Interviewer: What chemical problem does this site on the AbiEi antitoxin, a transcriptional regulator from a type IV toxin-antitoxin system, pose for a nanobody?

Designer: It mixes lysines, arginine and aspartates with nonpolar side chains, so a binder has to accommodate both charges while covering greasy surface. All structures and outcomes here reflect a model's predictions, not laboratory measurements.

Interviewer: The target sequence is: MYKIRNTDKQKILLQTDQRIFKTSDLALLWDIQNRNTLTKTIQRYIDRGILFRIYKGLYSTLPVEDLNKYEVGCAIGGPFSYISAETILAKEGIIFQDIKKITLFGKKQKEITIGDTTYLCRYLNDRFLLNRAGINDNKGYSVATVQRALADLRHINPKFFVDNNLSIREKEVNNLSKEIGYNDSSK

The starting nanobody, numbered sequentially rather than by an antibody scheme, is: EVQLVESGGGLVQPGGSLRLSCAASGFSVSVRQMAWFRQAPGKEREFVAESDEDGDTSYGASVVGRFTMSRDDSKNTVYLQMNSLRAEDTAVYYCAAFRGLRRTLSYLYWGQGTLVTVSS

Backbone model:
Amino acid sequence: MYKIRNTDKQKILLQTDQRIFKTSDLALLWDIQNRNTLTKTIQRYIDRGILFRIYKGLYSTLPVEDLNKYEVGCAIGGPFSYISAETILAKEGIIFQDIKKITLFGKKQKEITIGDTTYLCRYLNDRFLLNRAGINDNKGYSVATVQRALADLRHINPKFFVDNNLSIREKEVNNLSKEIGYNDSSK
Amino acid sequence: EVQLVESGGGLVQPGGSLRLSCAASGFSVSVRQMAWFRQAPGKEREFVAESDEDGDTSYGASVVGRFTMSRDDSKNTVYLQMNSLRAEDTAVYYCAAFRGLRRTLSYLYWGQGTLVTVSS
């Protein structure tokens, strides 16, 4: 097993098109198996200004102000999380939302502010979260279609209503809700 | 080469306990995000538990409060302690490791699985 040199570690980090890294991602990229070595290496790169700490266990090669907010959100939300709900409806012009708030679903309820942006991750049961219908993967984040976002919102608030918007195809939203299992009252 | 080998499955009565082990080779569990999944006959694969490299854990809704995931870095092994077992916990249990930044099912290394049967 090769020991990766410091100049190679920086090169590997900067050659990836990824900008946000968990501690385990850095271990993988640098092929570091020893936890103490990993921690010291990360701190050295922070001291040199090559890495920026977003919070415990989450790092970037850009200042937080320059990061893609969907990537930050999905890193906060954890595995299988995706941008949805109010953020997607607002992006599509269906509702109004503060641009400094990003909404997503994931394994844990969590609200955290990074820089000037507040990230709200809502809990979604794993049987729905792992059903990826209407969710598109990108590099470093996942994002709902407008149909999935509306289905998700109605799941947590069945009386959610969007007034006078002809761009919403209600039959498609209802069909997607059934595919996901949101209408399955049997359990 | 990454390998994950689950063990500790078997037959257990309702209300019983069982501890599953997942021995890892080709990487250190101390620096990797690890997970457990399960698949019951005729059902989709279900998330059970995850532990990141900092020890933060999360659990599937059907098992929270009954199952506990842990690690022993010196043995390069993760565990799933299953308590208050129910018939619906019957499944093949899979250990998984995330191999990249995309936290989707396609970015997991999988073990071969170990069968847990909860039956009187």

Each candidate is compared with the parent sequence, the best so far. What does F98M/R99N/R103V do?

Designer: It is predicted to bind much worse, with no reliable placement. In the parent's CDR3, Phe98 rests on target Pro79 and Phe80, Arg99 grazes Leu28, and Arg103 forms a salt bridge with Asp25. Losing the ring or the bridge could explain it.

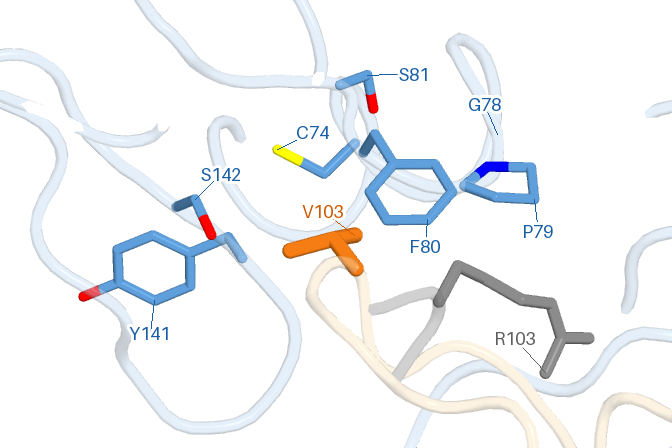
R103V near target Pro79 and Phe80, with the old side chain gray, the new orange and target residues blue. Dashes in these pictures mark polar contacts in a single prediction; the description keeps to bonds found in a majority of the models.

Interviewer: And S28K/D52N/T57N?

Designer: That comes out far behind in the prediction, its position uncertain. Binder Ser28 and Thr57 normally hydrogen-bond to target Gln33 and Lys108. Asn52 also lacks the charge that pairs Asp52 with target Lys22, one plausible cost.

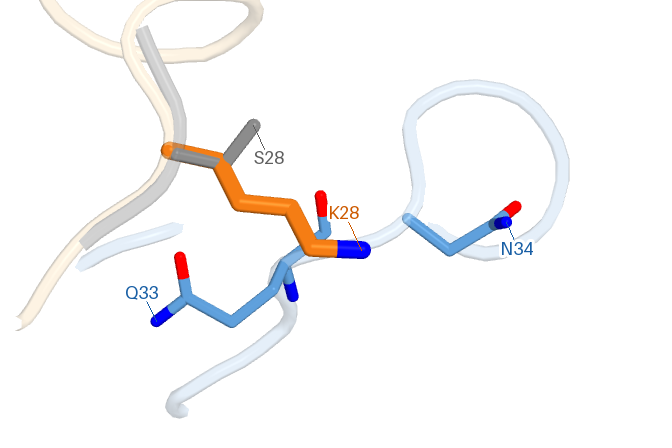
S28K beside target Gln33 and Asn34.

Interviewer: What about S58A, in CDR2?

Designer: It is predicted to bind better and becomes the parent sequence. Serine lies against target Lys108, whereas alanine meets Lys107. A methyl group may suit the hydrocarbon stretch of that lysine.

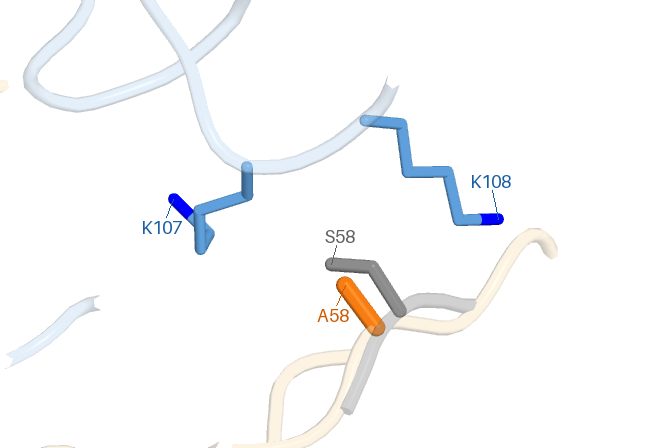
S58A with target Lys107 and Lys108.

Interviewer: How does S28Y/S30G/D52E fare?

Designer: It is predicted to be very damaging, leaving no dependable pose. CDR1's Ser28 and Ser30 use their backbones to hydrogen-bond with target Gln33 and Arg35. Added bulk or flexibility might disturb that, or the longer Glu52 might misalign with target Lys22.

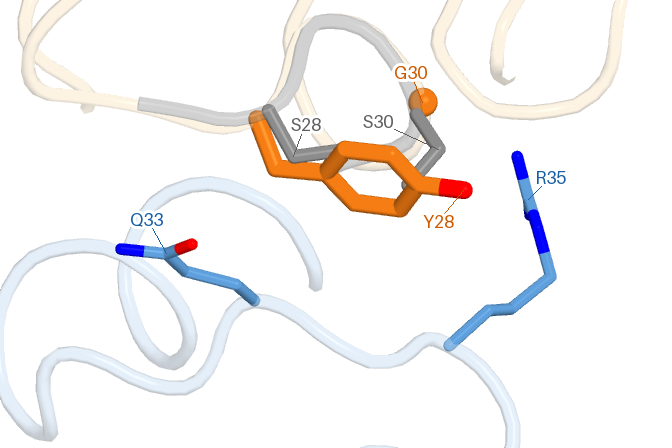
S28Y/S30G beside target Gln33 and Arg35.

Interviewer: Take V31Q/D52W/R102E.

Designer: The prediction puts it far behind and cannot place it confidently. Binder Val31 nestles among target Ala27, Gln33, Arg35 and Leu38, where polar glutamine may fit poorly. Trp52 cannot form the Lys22 salt bridge, and Glu102 reverses a charge beside target Lys139.

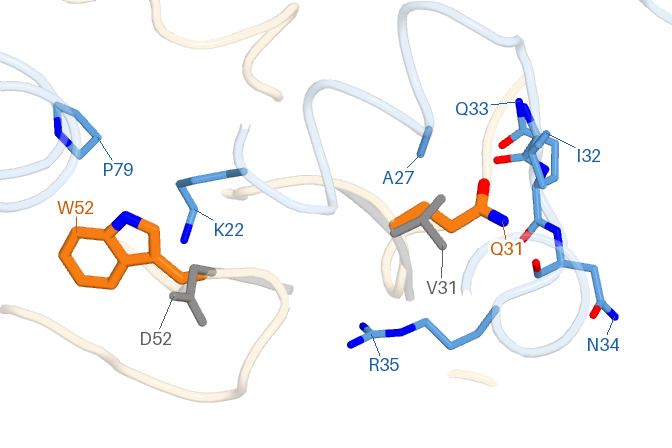
V31Q/D52W with target Lys22, Ala27 and Arg35.

Interviewer: And D52E/R99Y/L105Y?

Designer: Predicted binding is much worse, with no settled pose. Glu52 keeps the charge facing target Lys22 but changes its reach. The tyrosines may crowd target Leu28 and Phe80, which the parent's Arg99 and Leu105 touch.

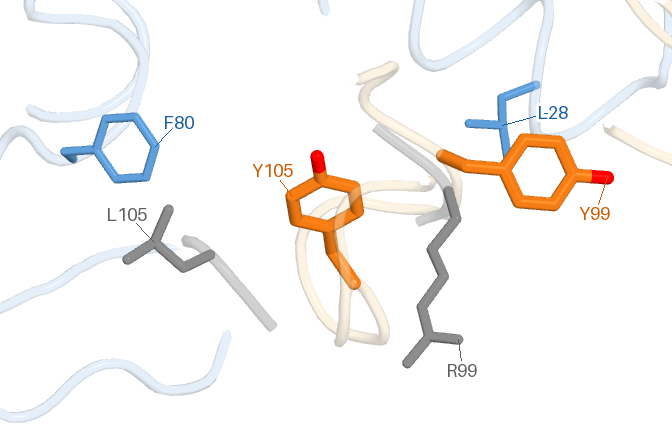
R99Y/L105Y near target Leu28 and Phe80.

Interviewer: What happens with G26A/E53N/T57V/G100L?

Designer: It falls far behind in the prediction, without a credible complex. The parent's Glu53 hydrogen-bonds to target Thr23 and Ser24, and Thr57 to Lys108. The glycines make little or no contact, though replacing them could restrict loop shape. No single cause stands out.

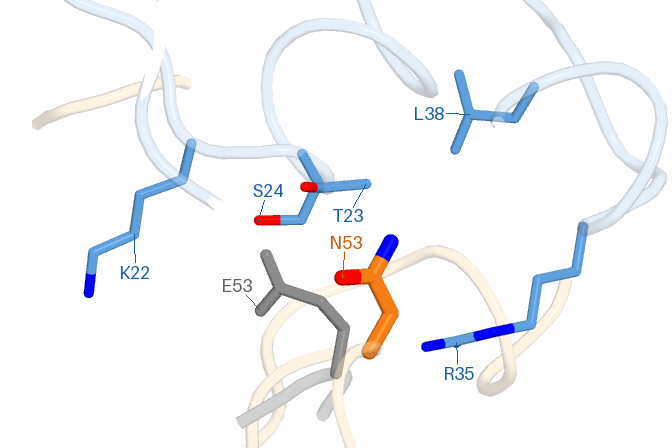
E53N near target Thr23, Ser24 and Arg35.

Interviewer: Consider Q33A/A58S/R102L/Y107L.

Designer: This is predicted to be highly damaging, and the pose is uncertain. It undoes the helpful Ala58, trims binder Gln33 where it touches target Pro79, and replaces Arg102 beside target Lys139. Binder Tyr107 has no lasting contact to lose.

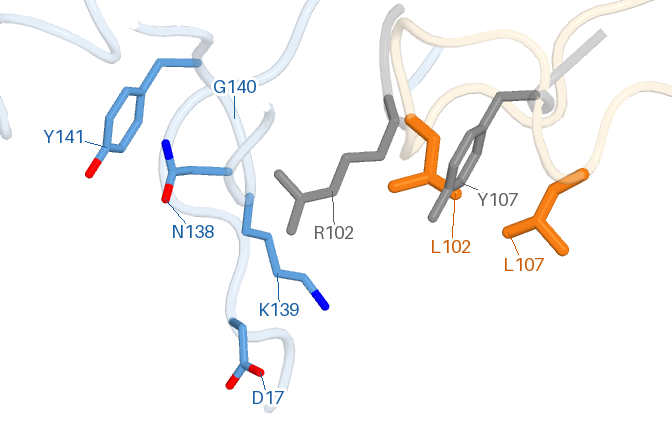
R102L/Y107L with target Lys139, Gly140 and Tyr141.

Interviewer: What does E53M do?

Designer: It is predicted to be tolerated, about level with the parent, which stays. Methionine gives up the hydrogen bonds to target Thr23 and Ser24 but still lies against them, keeps the backbone bond to Arg35 and reaches Leu38. Binder Leu101 loses touch with target Leu29. The new packing may offset these losses.

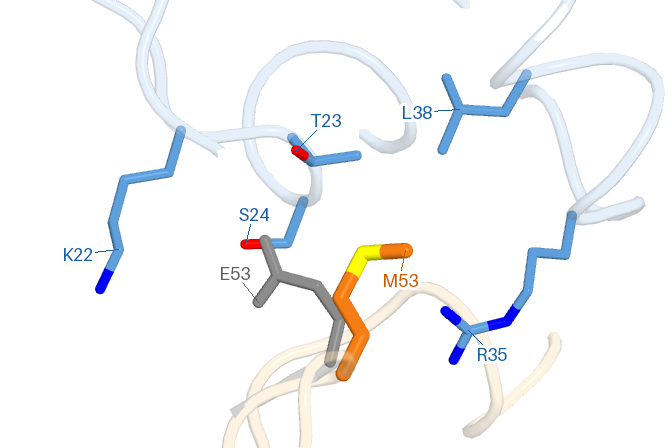
E53M among target Thr23, Ser24, Arg35 and Leu38.

Interviewer: How about S30G/A58H/R102L/T104R?

Designer: It is predicted to bind far worse, with no trustworthy placement. Histidine may be too large where Ala58 meets target Lys107, as may arginine where Thr104 meets Asp137. The parent's contacts with target Arg35 and Lys139 are also at risk.

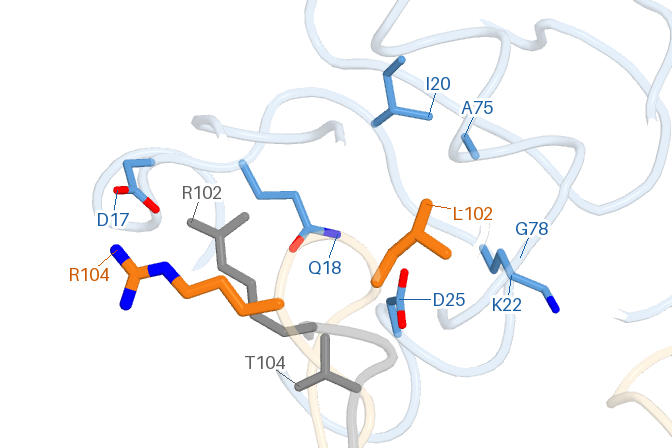
R102L/T104R near target Gln18, Lys22 and Asp25.

Interviewer: And R102S alone?

Designer: It comes out far behind in the prediction. Arg102 lies against target Lys139, while serine instead touches Lys22 and hydrogen-bonds to Asp25. Binder Arg103 loses its Asp25 salt bridge, and the contacts of binder Gln33 and Thr57 with target Pro79 and Lys108 disappear. Despite some new contacts, this suggests Arg102 helps hold CDR3 in a favorable arrangement.

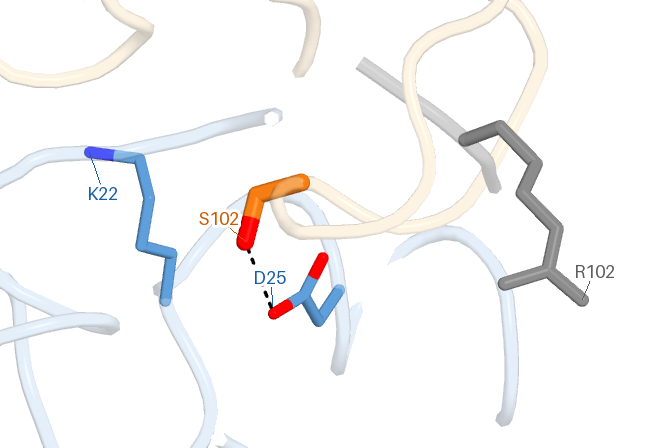
R102S with target Lys22 and Asp25, the old binder overlaid on the new pose.

Interviewer: What about F98D?

Designer: That substitution is predicted to be severely damaging, leaving no clear pose. It puts a small charged group where the binder's ring covers target Pro79 and Phe80, a patch that probably needs a nonpolar partner.

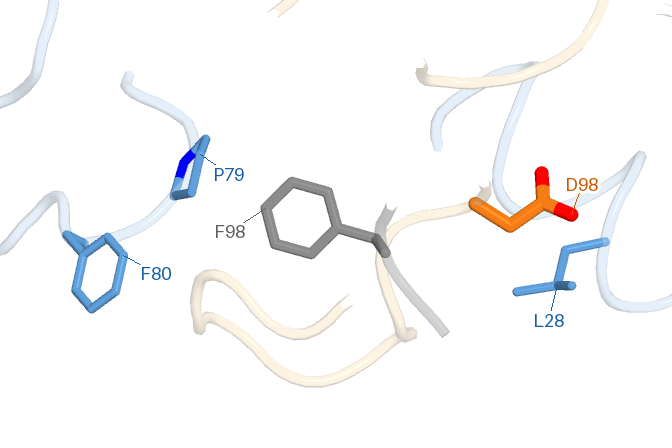
F98D beside target Leu28, Pro79 and Phe80.

Interviewer: And S28T/F98W/L101S/T104I?

Designer: Expected binding is much worse, and the placement is unreliable. Trp98 stays aromatic but may be too big for that patch, while Ser101 lacks the bulk leucine lays against target Gln18, Asp25 and Leu29. The changes facing target Gln33 and Asp137 could contribute too.

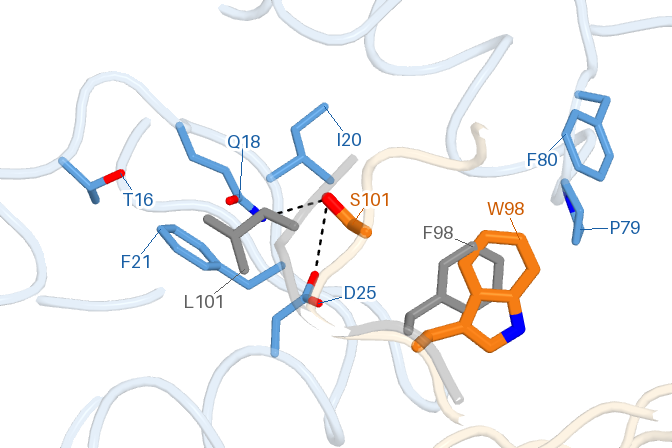
F98W/L101S near target Gln18, Asp25 and Phe80.

Interviewer: How does G26S/V31L/D52P/L105S do?

Designer: It trails far behind in the prediction, with no convincing pose. Leucine may overfill the space around binder Val31, proline removes the charge facing target Lys22, and serine offers Phe80 little nonpolar surface. Binder Gly26 has no steady partner.

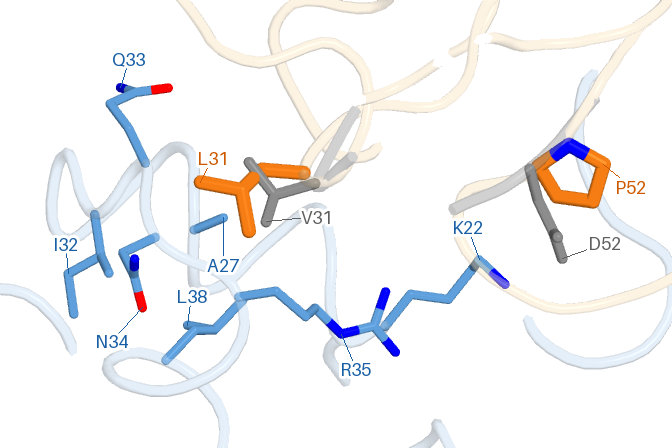
V31L/D52P with target Lys22, Ala27 and Leu38.

Interviewer: What about E50D/L105I/Y107G?

Designer: It comes out ahead in the prediction and becomes the parent sequence. Binder Asp50 keeps the salt bridge to target Lys107 without glutamate's packing. Ile105 only brushes target Phe80, and binder position 107 still has no steady contact. These contacts don't explain the gain.

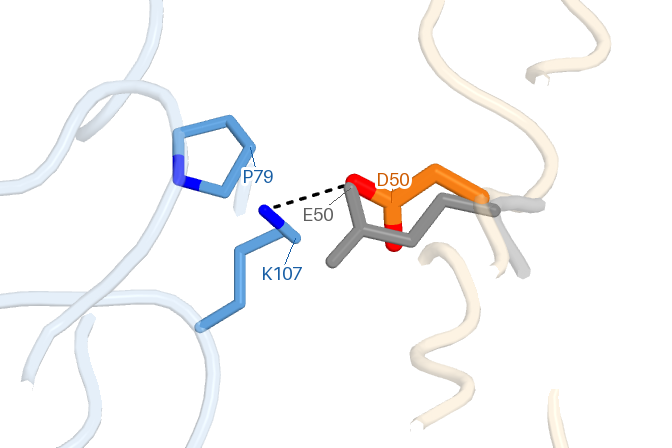
E50D with target Pro79 and Lys107.

Interviewer: And D54E/D56E/R99S/S106E?

Designer: It is predicted to be advantageous and is carried forward. Binder Glu54 keeps the salt bridge to target Arg35, adds a hydrogen bond to Thr23 and touches Gly57. Glu56 retains the bridge to Lys110 but loses Lys108. Ser99 still skims Leu28, and position 106 remains without a steady partner. Glu54's reach may help, as may a more negative charge near a basic surface, but neither is isolated.

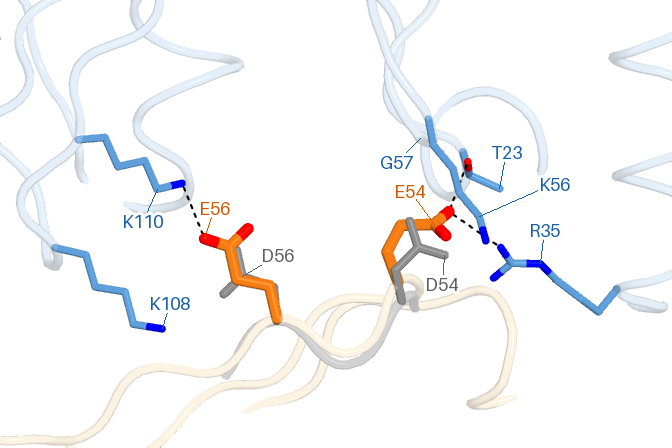
D54E/D56E with target Thr23, Arg35, Lys108 and Lys110.

Interviewer: Which design is best overall?

Designer: That one, carrying E50D/D54E/D56E/S58A/R99S/L105I/S106E/Y107G. It is predicted to bind far better than the start, with a confidently modelled interface.

Its sequence is: EVQLVESGGGLVQPGGSLRLSCAASGFSVSVRQMAWFRQAPGKEREFVADSDEEGETAYGASVVGRFTMSRDDSKNTVYLQMNSLRAEDTAVYYCAAFSGLRRTIEGLYWGQGTLVTVSS

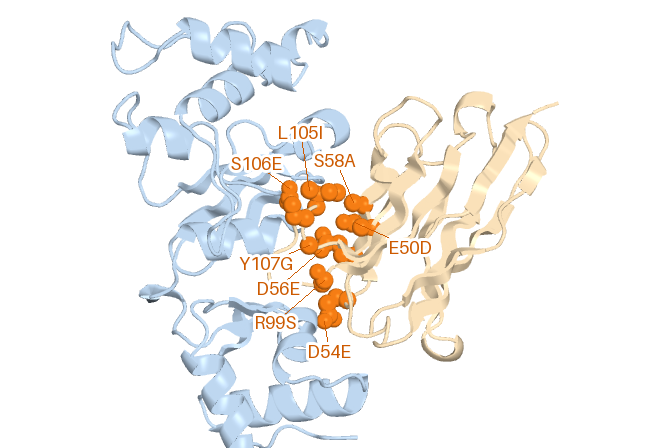
The final complex, with the target pale blue, the binder pale orange and changed side chains as orange spheres.

Interviewer: What does this target want from a binder?

Designer: The predictions favor an acidic CDR2, with Asp50, Asp52, Glu54 and Glu56 facing target Lys107, Lys22, Arg35 and Lys110, and a small Ala58 against Lys107. Binder position 53 accepts glutamate or methionine.

They also favor nonpolar cover: binder Phe98 and framework Phe37 on the target's Pro79 and Phe80 patch, Val31 near Ala27 and Leu38, and Leu101 near Leu29. In CDR3, Arg103 pairs with target Asp25, while Arg102 ends up bonding to the backbone of Asp137.

The clearest things to avoid are aspartate at binder position 98 and serine at 102. Replacing Asp52 also looks risky, since every candidate that does so falls far behind in the prediction, though always alongside other substitutions.